Target, ribonuclease VapC from Candidatus Gottesmanbacteria (the sequence may be one domain of it): MFVDTNIFVDFLRGRDDAVSFFESHQTAVKTSVIVELELIDGLKSKRDIAVLQKHLFGLFDITIIQINDEISAKAESIFKDYRHSHGISINDSLIAATAISIGEPLITHNKKHFSFIRGFQSVNPY
Starting binder, a 69-residue minibinder: MTEEEKEERKKLAIKLFRQANKEVTKEYRKEHGLSEEENGEDLPGYTPQERGVLVLLRAAELSKEEMNQ

A model of the two together, with the target as the first chain:
Amino acid sequence: MFVDTNIFVDFLRGRDDAVSFFESHQTAVKTSVIVELELIDGLKSKRDIAVLQKHLFGLFDITIIQINDEISAKAESIFKDYRHSHGISINDSLIAATAISIGEPLITHNKKHFSFIRGFQSVNPY
Amino acid sequence: MTEEEKEERKKLAIKLFRQANKEVTKEYRKEHGLSEEENGEDLPGYTPQERGVLVLLRAAELSKEEMNQ
């Protein structure tokens, strides 16, 4: 399953629905390198990056999907299509493009940020 | 790693993060004189991401203590 930033934030802050989601799921968790970078952006020091990688991503065996040529091209198309009509961000375009490229729905608390994208499914797990 | 080992590691991780959340919340309320009777969900003055960072760091500390036993 492919997970957005806000699900990790909800988990870390102890939201019961998010904790239950991580506790009960049976499939490998995947996320975007963009999501990793958004989480890193909230950290106060370089030392904390290693903590994030070991104690969140490592303990839950989370796979981080990198950006390749296909994802980059899809993100460009998504941003051109939806930036001015729906205000999609660069980061959200890359996250959605990754979900499309790997053929998985995006698990997110904010479906309205993604629901307008054609050929793409987002799911609120709560 | 076997699927059984992965499941046990996940159970440990969930336990550590739950304890970390409890400790971070308790320390914040104690520091600010807040009553636990108010059903405080909130840590006023922290964004969700800032709270998440405090919890992450606390869970890492608890992980080291678990290994010392």

The binder meets the target with two helices. Its helix 1 runs past target residues such as Phe11, Glu23, Leu59 and Phe60, while its helix 2 covers Leu12, Leu43, Asp48, Val51, Leu52 and His55. The site is thus a greasy surface edged with charge: Asp16, Glu23 and Asp61 are acidic, Arg13 and Arg15 basic. Nothing here was measured in a laboratory: the structures and the outcomes alike come from a prediction model. Each candidate alters the best design so far, and replaces it only if the prediction improves.

What happens if a greasy helix 2 residue becomes slightly polar, as in V53T? Predicted affinity stays about level, so the starting design is kept. Binder Val53 rests against target Leu43, and Thr53 does the same. The two side chains are close in size, which probably explains why so little changes.

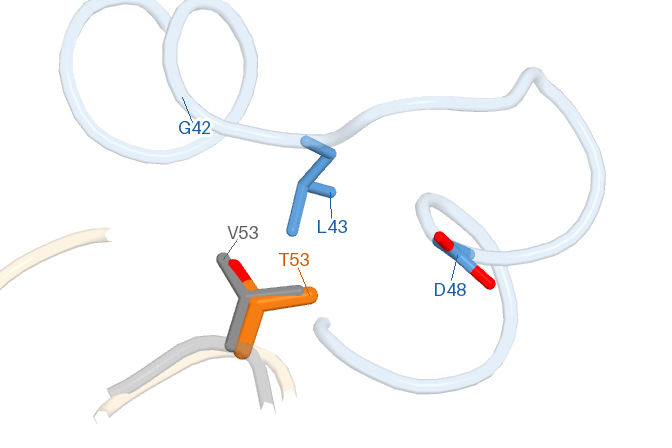
Close-up of V53T, with the old side chain in gray, the new one in orange and target residues Gly42, Leu43 and Asp48 in blue. Only one of the repeated predictions is pictured each time, with dashes for its possible hydrogen bonds; the text goes by what most predictions agree on, which may be fewer bonds.

Does it matter which basic residue sits at position 15 of helix 1, the question posed by K15R? The calculation is indifferent, and the starting design stays in place. Neither binder Lys15 nor Arg15 makes a lasting contact with the target, and the substitution preserves the positive charge. With no contact to alter and no charge changed, a flat result is unsurprising.

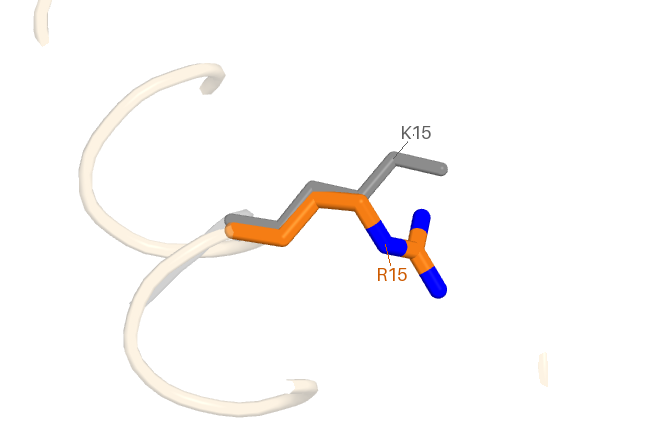
Close-up of K15R, where no target residue is near enough to be drawn.

Can an aromatic ring stand in for a charged side chain on helix 2, as R51Y proposes? The predicted effect is neutral, and the substitution is not carried forward. Binder Arg51 lies against target Arg13 and hydrogen-bonds to its backbone. Tyr51 keeps the contact but not the hydrogen bond. Losing a positive charge beside another positive charge may offset that, though this is only an inference.

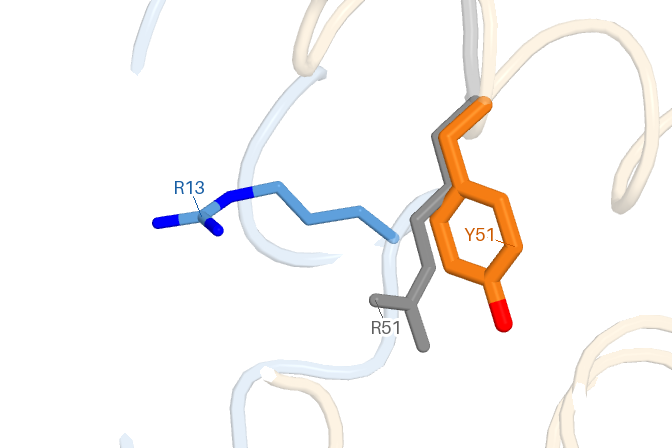
Close-up of R51Y beside target residue Arg13.

How much does the large ring in the middle of helix 1 contribute, if F17L trims it? Predicted affinity hardly moves, and the best design so far remains the start. Binder Phe17 touches target Phe11, Leu12, His55 and Phe60, whereas Leu17 keeps only Phe11. On those contacts alone a loss would be expected. Nearby, binder Arg18 gains contacts with target Val19 and Ser20, which may compensate.

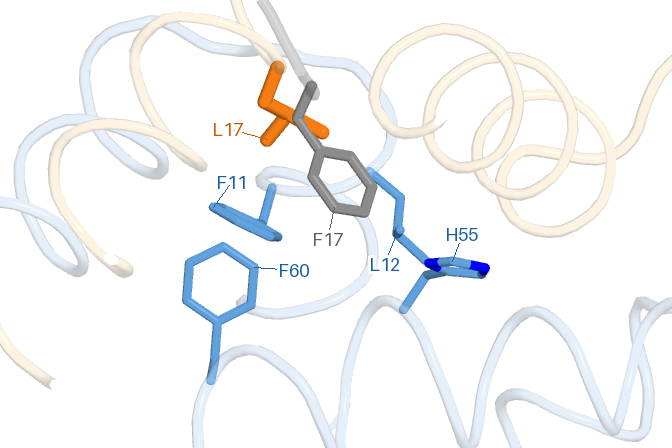
Close-up of F17L, with target residues Phe11, Leu12, His55 and Phe60.

Is there room for a bulky side chain where helix 2 has a glycine, as G52L would need? The substitution is disfavored by the calculation and is dropped. Binder Gly52 only grazes target Leu12 and Arg13, while Leu52 makes firm contact with Leu12. Its neighbors pay for it: binder Val55 lets go of Leu12, and binder Leu57 loses Asp48 and Val51. The added bulk probably disturbs packing that was already in place.

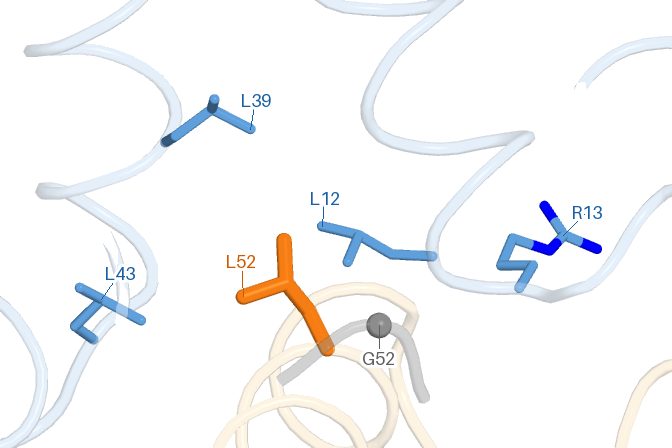
Close-up of G52L, with target residues Leu12, Arg13, Leu39 and Leu43.

What does the charged end of a long helix 1 side chain do, if K10M swaps it for a greasy one of similar length? Predicted affinity falls, so lysine stays. Binder Lys10 hydrogen-bonds to the backbone of target Glu23 and His25 and lies along Glu23 and Phe60. Met10 retains only Phe60. Methionine cannot replace lysine's charge or those hydrogen bonds, a likely reason for the drop beside an acidic residue.

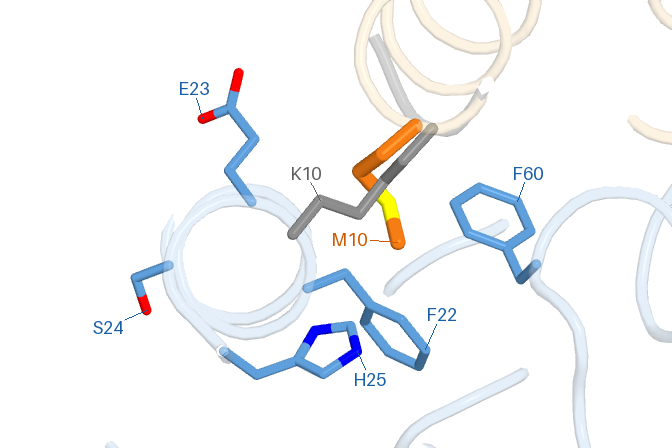
Close-up of K10M, with target residues Phe22, Glu23, Ser24, His25 and Phe60.

Will a buried-looking isoleucine on helix 1 tolerate becoming a lysine, as in I14K? The model calls it a draw, and the best design so far is unchanged. Binder Ile14 sits among target Phe11, Val19, Glu23 and Phe60; Lys14 keeps only Glu23. The binder also settles differently, with Arg18 now forming a salt bridge to target Asp16 while Lys6 loses its own to Asp61. Attraction between Lys14 and acidic Glu23 may make up for some of the lost greasy contact.

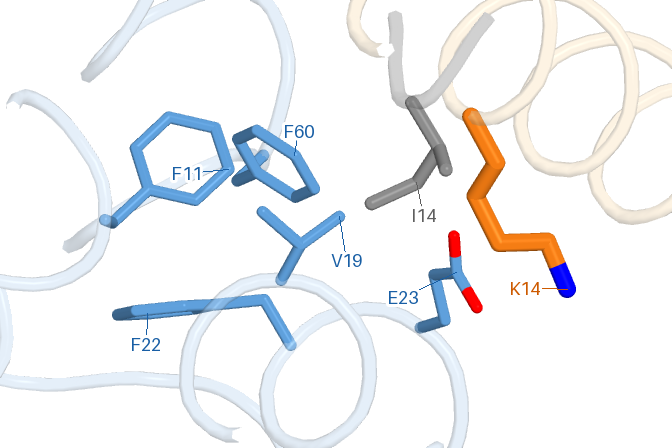
Close-up of I14K, with target residues Phe11, Val19, Phe22, Glu23 and Phe60.

What if the charge near the start of helix 1 is reversed, as in E7K? The predicted effect is negligible, and the substitution is left out. Binder Glu7 has no lasting contact with the target, and Lys7 merely brushes target Gln26. Gln26 is uncharged, so it offers neither sign a strong partner, which fits the result.

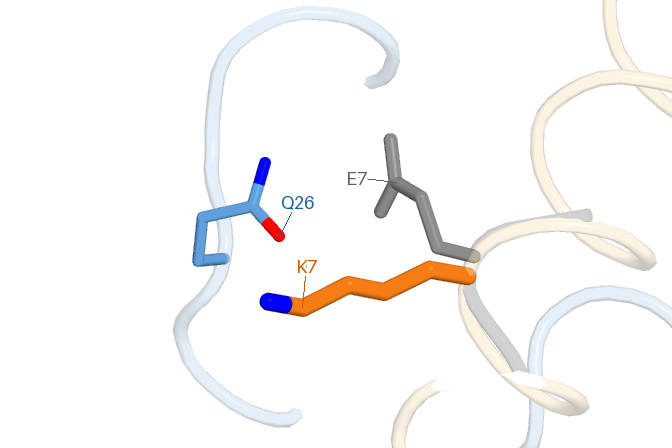
Close-up of E7K beside target residue Gln26.

And what if a small polar residue near the end of helix 2 gains a negative charge, as in S63E? This one is favored by the calculation, and S63E joins the best design so far. The contacts do not explain why. Binder Ser63 grazes target His55, and Glu63 has no lasting partner at all. Elsewhere, binder Arg18 picks up a salt bridge with target Asp16, while binder Phe17 trades Leu12 and His55 for Val19.

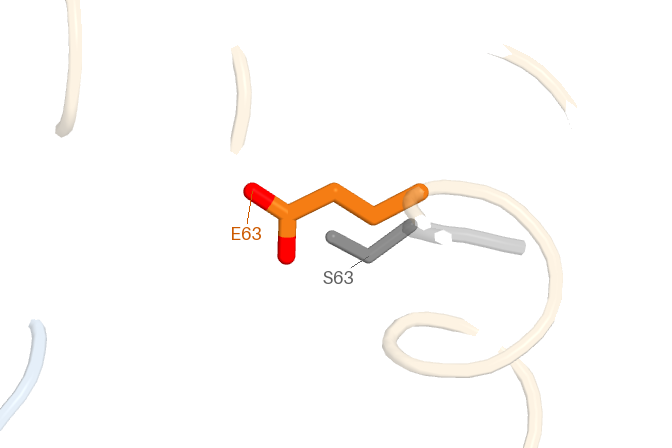
Close-up of S63E, with the old binder laid onto the new pose and no target residue near enough to be drawn.

Does V53T read the same way now that Glu63 is in place? It does not: predicted affinity falls by a large margin, and valine is kept. In this background binder Val53 lies against target Asp48 and Val51, whereas Thr53 turns to Leu43. The salt bridge from binder Arg18 to target Asp16 also disappears. Threonine's polarity may suit this greasy patch less well, but the earlier draw shows that the cost depends on the rest of the design.

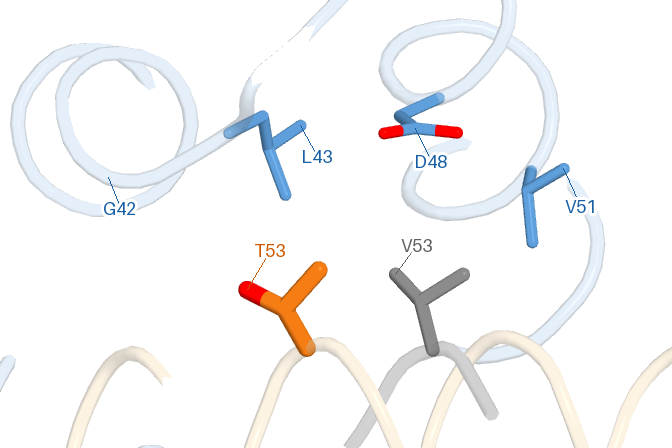
Close-up of V53T in the newer background, with target residues Gly42, Leu43, Asp48 and Val51.

Could a negative charge help at position 21 of helix 1, where N21D replaces a neutral side chain with an acidic one of nearly the same size? Predicted affinity rises, and N21D is carried forward alongside S63E. Binder Asn21 only skims target Arg13 and Gly14, while Asp21 forms a salt bridge with Arg13. The pairing of opposite charges is the likeliest reason. The binder also shifts on the surface, and its Lys10 now reaches target Asp61, so other contacts may contribute.

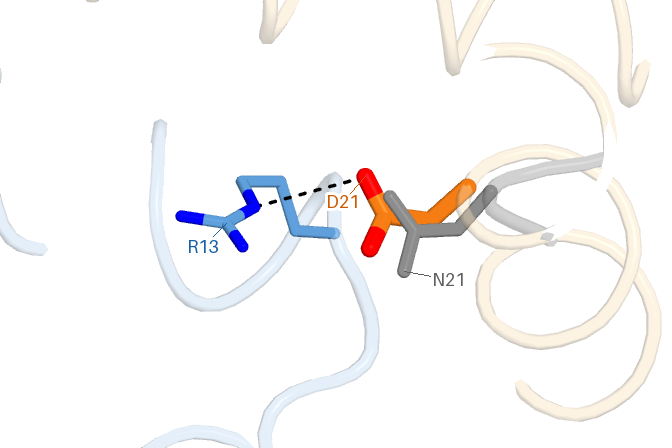
Close-up of N21D beside target residue Arg13, with the old binder laid onto the new pose.

If position 53 on helix 2 faces a greasy patch, would a large aromatic ring fill it better, as V53Y tests? The substitution is strongly disfavored by the calculation, and valine stays again. Binder Val53 now nestles against target Leu39, Gly42 and Leu43. With Tyr53 the model no longer settles on a trustworthy binding arrangement, so there are no new contacts to interpret. Tyrosine is much larger than valine, and a lack of room is a reasonable guess.

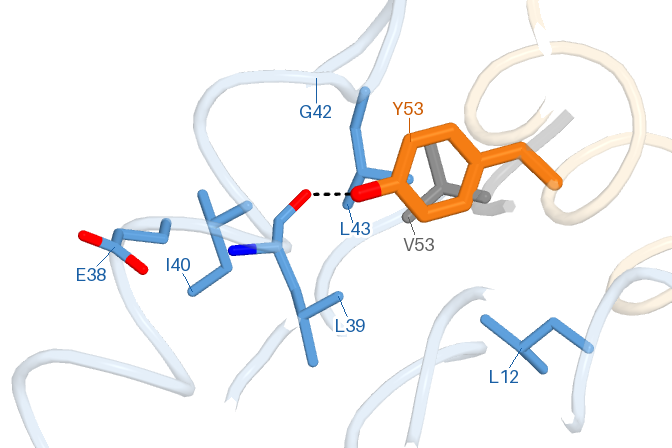
Close-up of V53Y, with target residues Leu12, Glu38, Leu39, Ile40, Gly42 and Leu43.

Is the positive charge at the far end of helix 1 needed, or can R29Q remove it? The prediction comes out even, and arginine is retained. Neither binder Arg29 nor Gln29 has a lasting contact with the target. A salt bridge between binder Glu41 and target Arg15 does vanish, yet the overall prediction barely registers it.

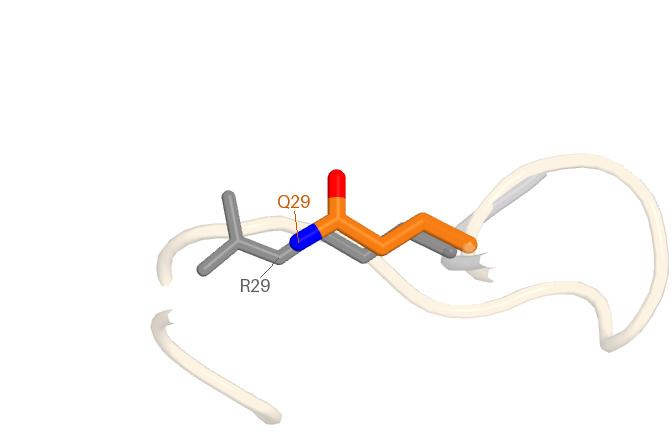
Close-up of R29Q, where no target residue is near enough to be drawn.

What does the start of helix 2 prefer at position 50, an acid or the ring of E50H? The predicted effect is positive, and E50H becomes the third substitution in the best design so far. Binder Glu50 leans on target Gly42. His50 keeps that contact, adds Lys44, and hydrogen-bonds to the backbone of Gly42. That extra hydrogen bond is a plausible source of the gain, though binder Tyr46 also acquires one to target Arg13.

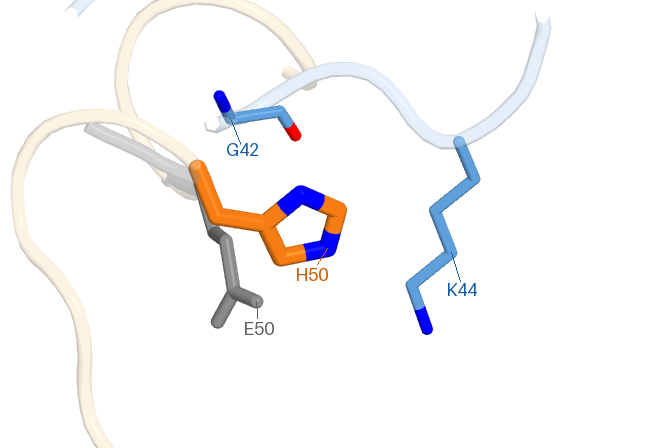
Close-up of E50H, with target residues Gly42 and Lys44.

With an acid now at position 63, what does the opposite charge do there, as in E63R? Predicted affinity falls, and Glu63 is kept. Neither side chain holds on to the target: Glu63 grazes His55, and Arg63 grazes Leu59. The binder moves, and its Lys6 loses the salt bridge to target Asp61. The model appears to prefer negative charge here, but the contacts do not show why.

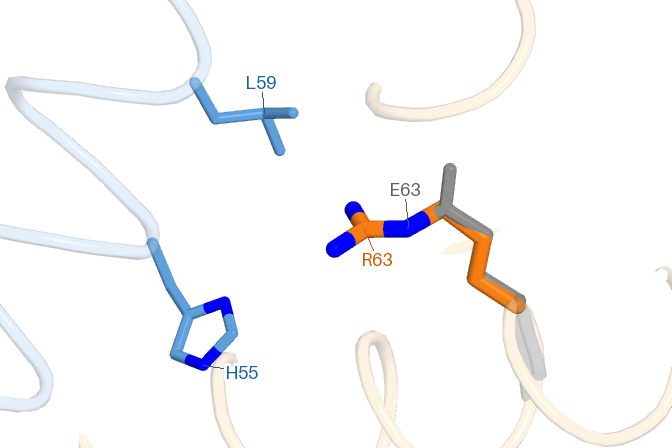
Close-up of E63R, with target residues His55 and Leu59 and the old binder laid onto the new pose.

Last, can a greasy helix 2 residue give up a little length, as in L56V? The predicted effect is strongly negative, and leucine stays. Binder Leu56 touches target Leu12, Leu52 and His55, while Val56 no longer reaches Leu52. Valine is shorter, so it probably fills this greasy pocket less completely. Binder Tyr46 also loses its hydrogen bond to target Arg13.

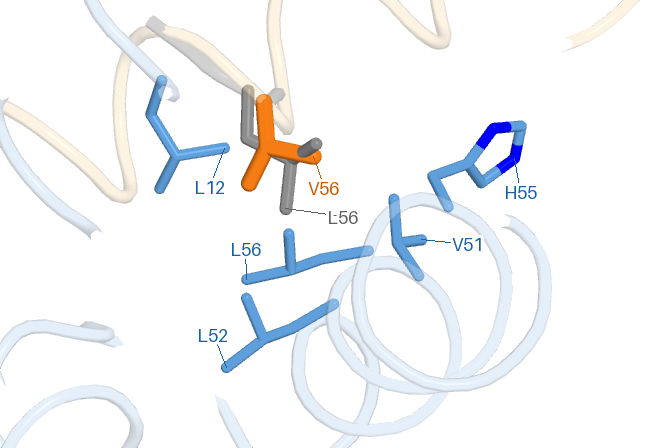
Close-up of L56V, with target residues Leu12, Val51, Leu52, His55 and Leu56.

The best design overall is therefore the start plus S63E, N21D and E50H, with a predicted affinity far above that of the starting binder.

Final design: MTEEEKEERKKLAIKLFRQADKEVTKEYRKEHGLSEEENGEDLPGYTPQHRGVLVLLRAAELEKEEMNQ

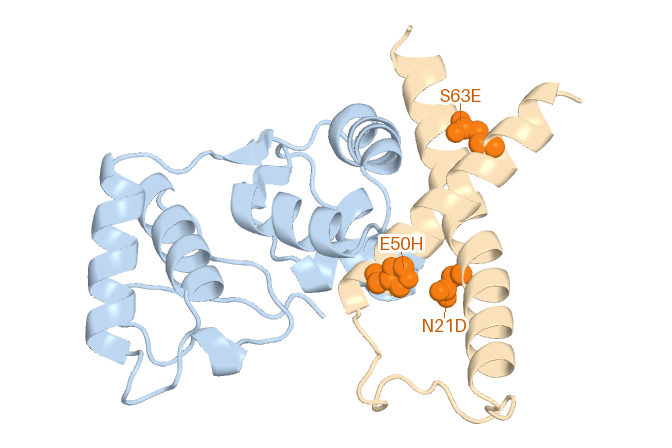
The whole final complex, with the target in pale blue, the binder in pale orange and the side chains that differ from the start as orange spheres.

What does this target want from a binder? The predictions favor a greasy core on helix 2. Position 56 calls for leucine's full length against Leu12, Leu52 and His55, and position 53 for a compact greasy side chain such as valine: tyrosine fails badly, and threonine ranges from harmless to costly depending on the background. Position 52 is best left as glycine. On helix 1, Phe17 and Ile14 touch much of the greasy surface, yet single changes there were tolerated in the starting design, so their importance remains open.

Around that core, charge should match the target. Lysine at position 10 is preferred to methionine near Glu23 and Asp61, and aspartate at position 21 pairs with Arg13. Histidine at position 50 suits the stretch around Gly42 and Lys44. Glutamate at position 63 is favored over both serine and arginine, for reasons the contacts leave unclear. The things to avoid are extra bulk at positions 52 and 53, a shortened side chain at 56, and the loss of positive charge at 10. Positions 7, 15 and 29, which have little or no contact with the target, offer little to gain from the changes tried.